How does a small protein grip a surface where greasy side chains sit right beside charged ones? This site on a Legionella sensory histidine-kinase / response regulator mixes isoleucine, methionine, alanine and proline with glutamate and lysine, and covering the first group risks cutting the second off from water.

Target sequence: MSYPIHILIVEDSEIAQMAIEASLAQHGCIVDVAHDAECALQKAHSHHYDVILMDINLGSGLDGFDLAAQIKSQSVLNKKTSIAAVTSHIEPEYRDKAKAVGMVGYFNKPFTHQHAEKIVGFVKNNQLVRILSHMK

Starting minibinder, 87 residues: MSRKELILEARIMLEAASRVILGILEDEEDKKSLRKTMKEARKLIEKGELEEFFIKIYEVLMNFPGYPKIRRLIRLVKKLLKEAEKQ

All structures and binding changes here are computed, not measured. Each variant is compared with the parent sequence, the best design so far. Residues belong to the binder unless marked as the target's.

## E15S/R72H

Glu15 in helix 1 rests against target Pro110 and Thr112. Arg72 in helix 4 forms a salt bridge with target Glu14 and touches target Met18. What does E15S/R72H do to binding?

Prediction: It impairs binding severely. No reliable pose emerges, so a broken salt bridge is only a suspicion.

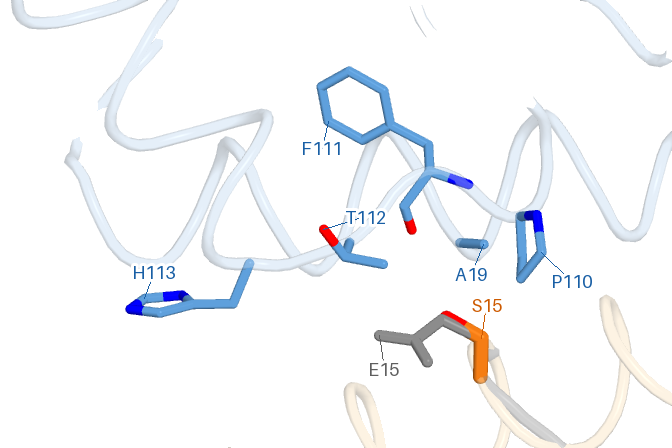
E15S overlaid on the parent's pose near target Pro110 and Thr112, with the old side chain gray, the new one orange and target residues blue. Throughout, dashed lines are the polar contacts of just the one model drawn; the text counts only contacts that most of the models share.

## E9T/L76I

Glu9 in helix 1 grazes target Ser13 and Ile15, while Leu76 in helix 4 presses against target Glu14 and Ile15. Does E9T/L76I leave affinity intact?

Prediction: No, affinity drops. The binder's placement is uncertain, and neither change can be singled out.

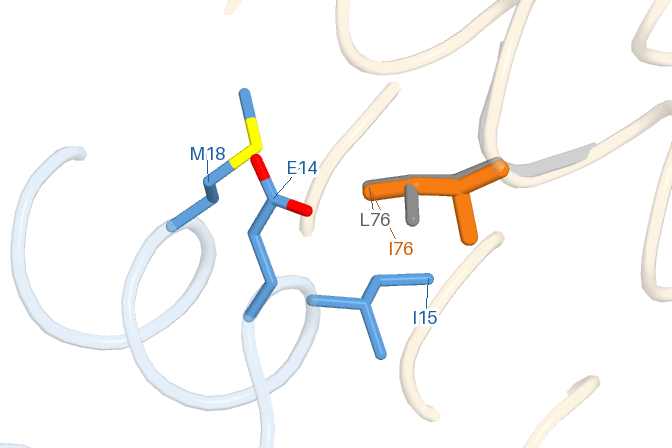
L76I beside target Glu14, Ile15 and Met18.

## R19H

Arg19 in helix 1 lies against target Ala22 and His113. Is binding with R19H tighter, looser or the same?

Prediction: Tighter. His19 keeps both contacts, adds target Ser23 and hydrogen-bonds with target Gln26, including through backbone. A compact polar ring probably fits here better than a long, flexible cation. R19H joins the parent sequence.

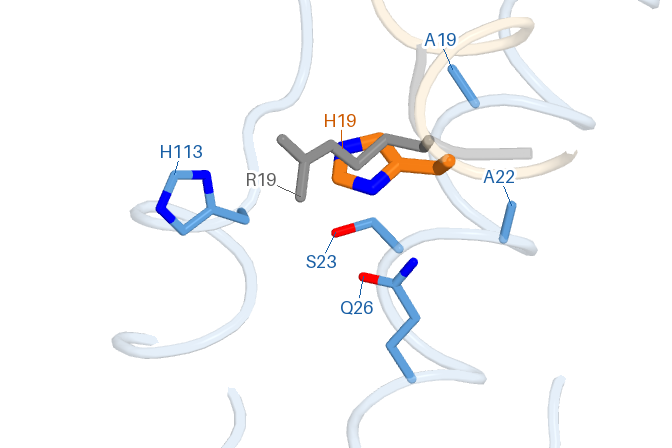
R19H among target Ala22, Ser23, Gln26 and His113.

## S33K/G66K

Ser33 in helix 2 and Gly66 in a loop make no lasting contact with the target. How does S33K/G66K affect binding?

Prediction: It enhances binding, and both changes are kept. Neither lysine engages the target steadily, so contacts do not explain the gain.

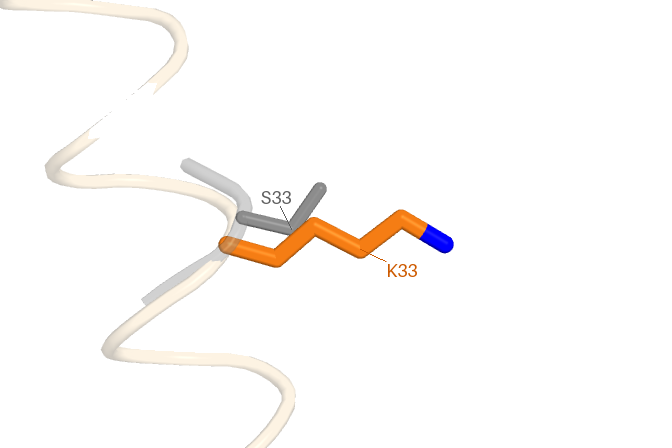
S33K, with no target residue close enough to draw.

## I12S

Ile12 in helix 1 nestles against target Ile15, Ala16 and Pro110. Does affinity survive I12S?

Prediction: No, it falls sharply. Serine only brushes this patch, and a new hydrogen bond from Glu9 to target Ser13 apparently cannot replace the lost nonpolar packing.

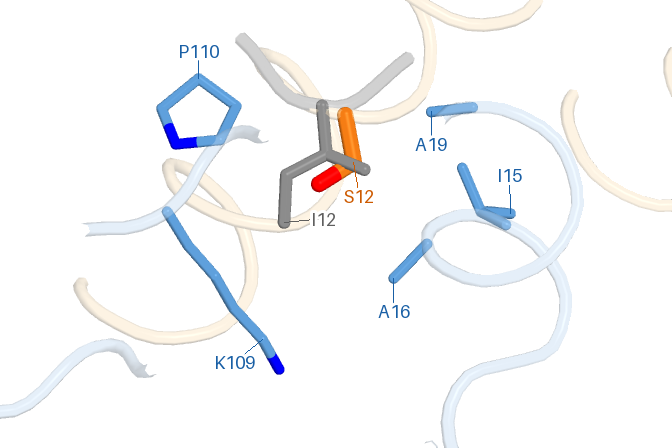
I12S facing target Ile15, Ala16 and Pro110.

## L8I/V20W/L22T

Along helix 1, Leu8 leans on target Lys109, Val20 skims target Ala22, and Leu22 just reaches target Gln26. What is the verdict on L8I/V20W/L22T: tighter, looser or the same?

Prediction: Much looser. Tryptophan may crowd the interface, but with combined changes and no dependable pose, that is a guess.

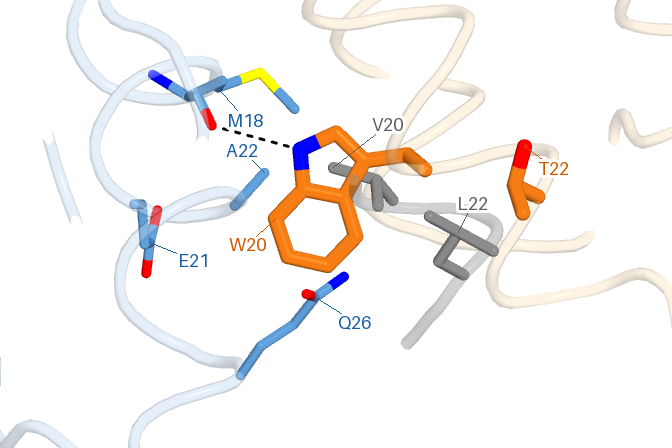
V20W and L22T near target Ala22 and Gln26.

## R72V/L76H

Arg72 pairs with the charge of target Glu14, and Leu76 covers that residue and target Ile15. What does R72V/L76H do to binding?

Prediction: It greatly weakens binding. Val72 touches target Glu14 and Met18 without a salt bridge. His76 hydrogen-bonds to target Glu14 and still meets target Ile15, but Leu80 loses its hold on that isoleucine. The new bond seems poor compensation.

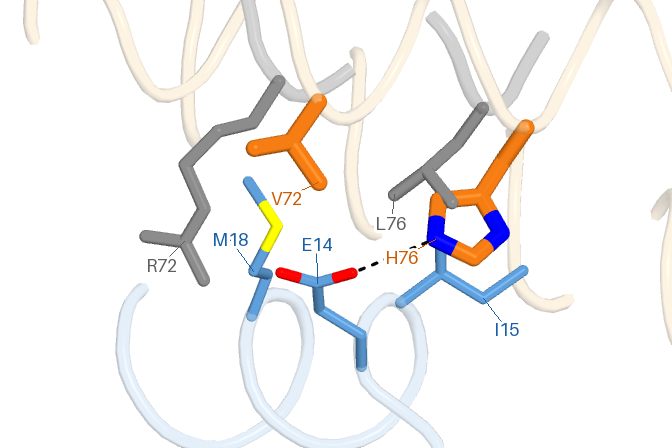
R72V and L76H beside target Glu14, Ile15 and Met18.

## L76A

Leu76 spans target Glu14 and Ile15. Is affinity intact after L76A alone?

Prediction: No, it drops. Alanine retains only target Ile15, and Leu80 again slips off that residue. Leucine's bulk may help seat this stretch of helix 4.

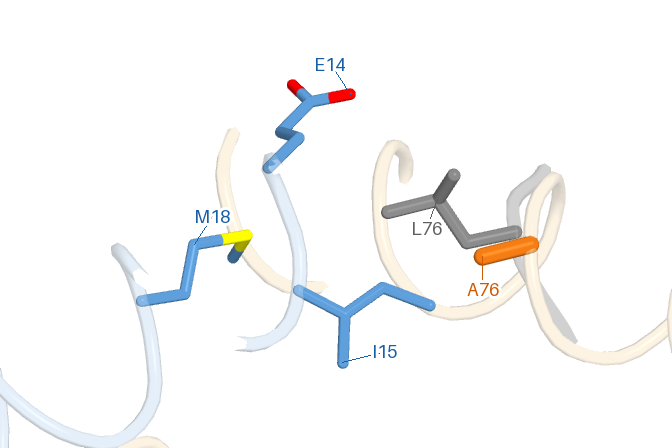
L76A opposite target Glu14, Ile15 and Met18.

## R11F/L73S

Arg11 in helix 1 lies on target Pro110, and Leu73 in helix 4 on target Met18. Does R11F/L73S make binding tighter, looser or no different?

Prediction: Far looser, with no trustworthy pose. Serine could leave the methionine poorly covered, though the new aromatic ring may also be responsible.

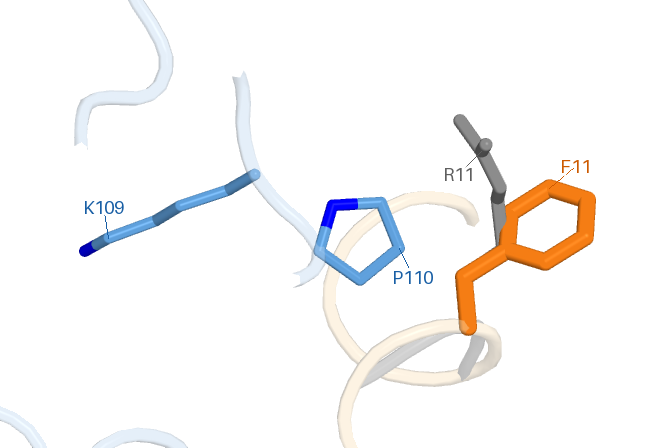
R11F overlaid on the parent's pose near target Lys109 and Pro110.

## R11W

Here Arg11, the neighbor of target Pro110, changes alone. What effect does R11W have on binding?

Prediction: It impairs binding badly. Tryptophan still touches the proline, so contacts alone do not explain the loss. A rigid ring may fit less well than a flexible polar chain.

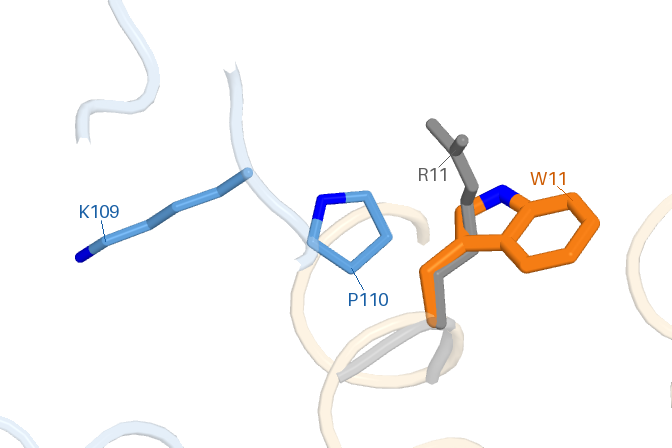
R11W next to target Lys109 and Pro110.

## I12A/K69R/L80I

Ile12 contacts target Ile15, Ala16 and Pro110. In helix 4, Lys69 meets target Met18 and Leu80 meets target Ile15. Does I12A/K69R/L80I preserve affinity?

Prediction: No, affinity plunges, and the binder cannot be placed reliably. Shrinking Ile12 is a plausible cause given I12S, but the other changes may contribute.

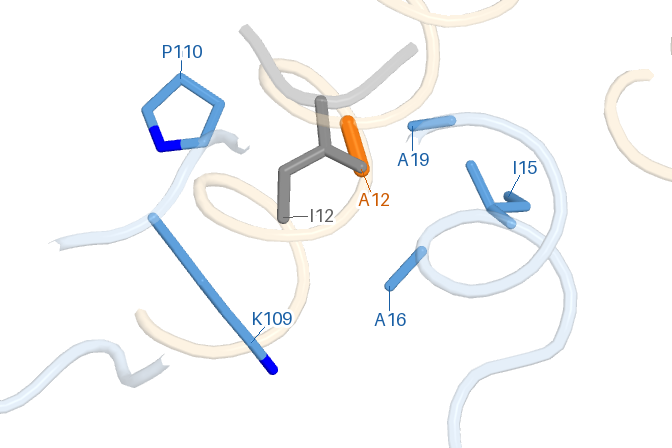
I12A near target Ile15, Ala16 and Pro110.

## R72E

Arg72 bridges to target Glu14 while lying along target Met18. Tighter, looser or the same with R72E?

Prediction: Much looser. The methionine contact survives but the salt bridge disappears, and the two glutamates probably repel each other.

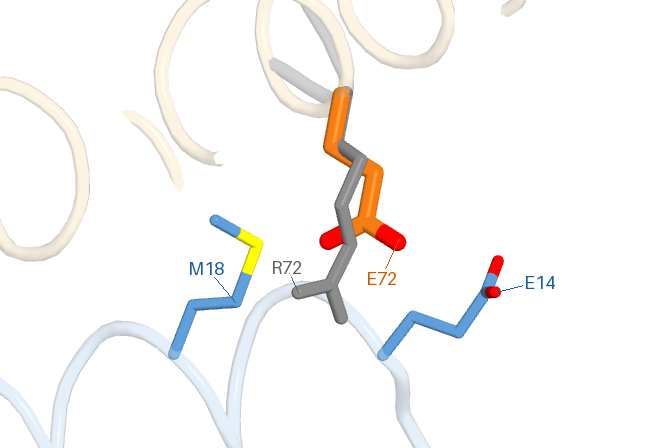
R72E alongside target Glu14 and Met18.

## L8F/I12V

Leu8 touches target Lys109, and Ile12 reaches across target Ile15, Ala16 and Pro110. What does L8F/I12V do to binding?

Prediction: It weakens binding markedly. Phe8 keeps the lysine contact, but Val12 no longer reaches the proline. One missing carbon may matter, although the effect of Phe8 cannot be separated out.

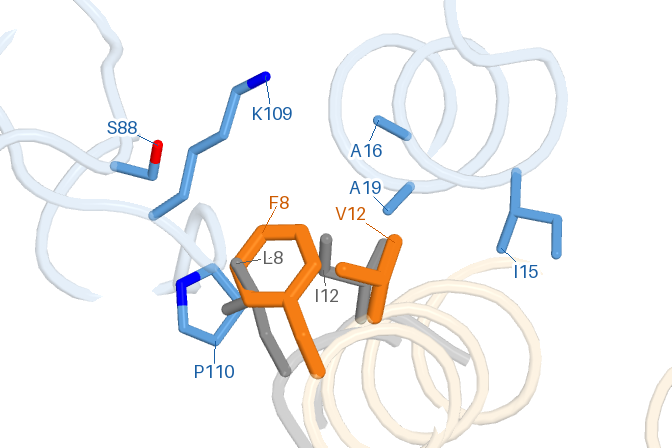
L8F and I12V with target Ile15, Ala16, Lys109 and Pro110.

## F64Y

Phe64 sits in a loop without a persistent target contact. Does F64Y leave affinity intact?

Prediction: Affinity actually increases, and F64Y is carried forward. Tyrosine finds no steady partner on the target either, leaving the gain unexplained.

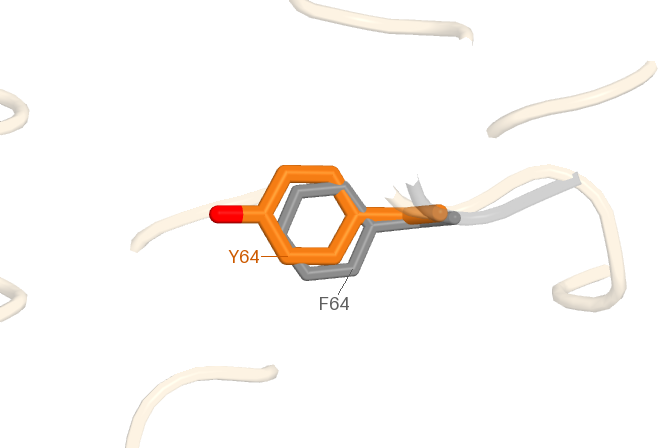
F64Y, with no target residue within drawing range.

## R11K/K33D/E85R

Arg11 rests on target Pro110, while Lys33 and helix 4's Glu85 have no regular target partners. Is binding with R11K/K33D/E85R tighter, looser or the same?

Prediction: About the same, so the parent sequence stays. Lys11 keeps the proline contact and seems a reasonable stand-in for arginine, though opposing effects could be cancelling.

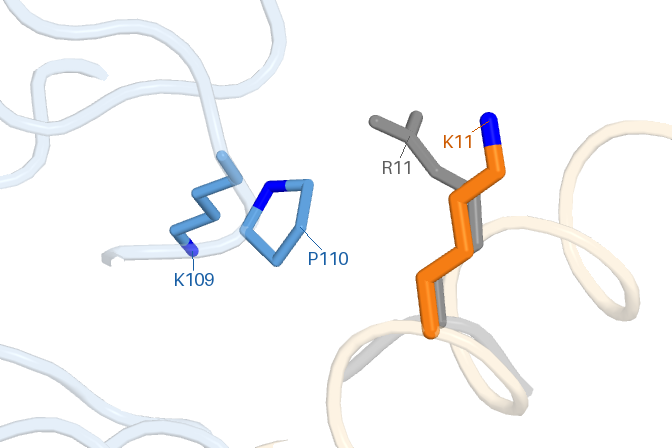
R11K beside target Lys109 and Pro110.

## R11Q/S18Y/Y58K

Arg11 contacts target Pro110, whereas Ser18 in helix 1 and Tyr58 in helix 3 have no steady hold on the target. How does R11Q/S18Y/Y58K affect binding?

Prediction: It enhances binding, and all three changes are kept. Gln11 stays on the proline, while Tyr18 and Lys58 make no lasting target contact. Leu22 now settles against target Gln26, and Ala16 loses a contact with target Met18. Helix 1 may shift subtly, but no single change can take the credit.

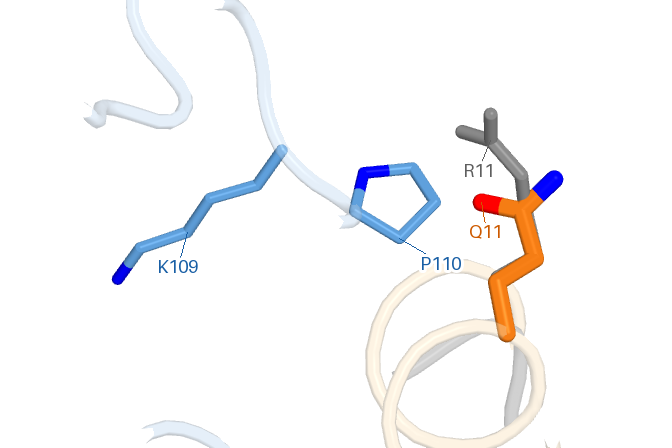
R11Q beside target Lys109 and Pro110.

## What this target wants

The best design carries R11Q/S18Y/R19H/S33K/Y58K/F64Y/G66K and is predicted to bind far better than the start.

Final sequence: MSRKELILEAQIMLEAAYHVILGILEDEEDKKKLRKTMKEARKLIEKGELEEFFIKIKEVLMNYPKYPKIRRLIRLVKKLLKEAEKQ

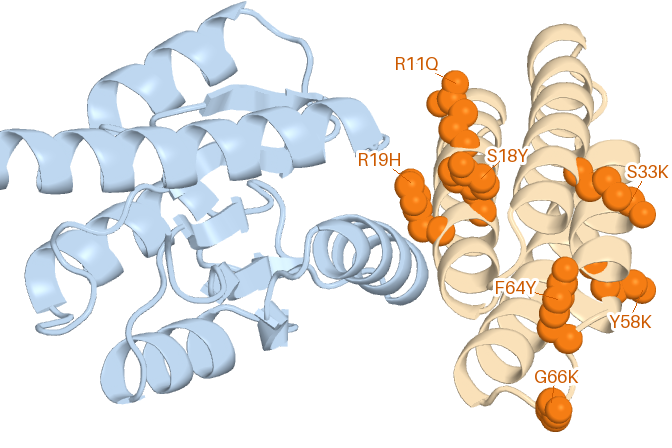
The final complex, with the target pale blue, the binder pale orange and side chains that differ from the start as orange spheres.

The predictions favor a nonpolar core built from helices 1 and 4. Keep a full-sized isoleucine at position 12, against target Ile15, Ala16 and Pro110, and leucine at 76. Met13 and Leu80 also cover target Ile15, Lys69 and Leu73 meet target Met18, Leu8 meets target Lys109, and Ala16 meets target Ala19, though none of these is tested alone.

Around that core, they favor a positive arginine at 72 for target Glu14 and a hydrogen-bonding histidine at 19 for target Gln26. Position 11 appears to suit flexible polar chains such as arginine, lysine or glutamine. Changes outside the contact surface can help too, for unclear reasons.

The predictions argue against small side chains at 12 or 76, aromatic rings at 11, and giving up the positive charge at 72.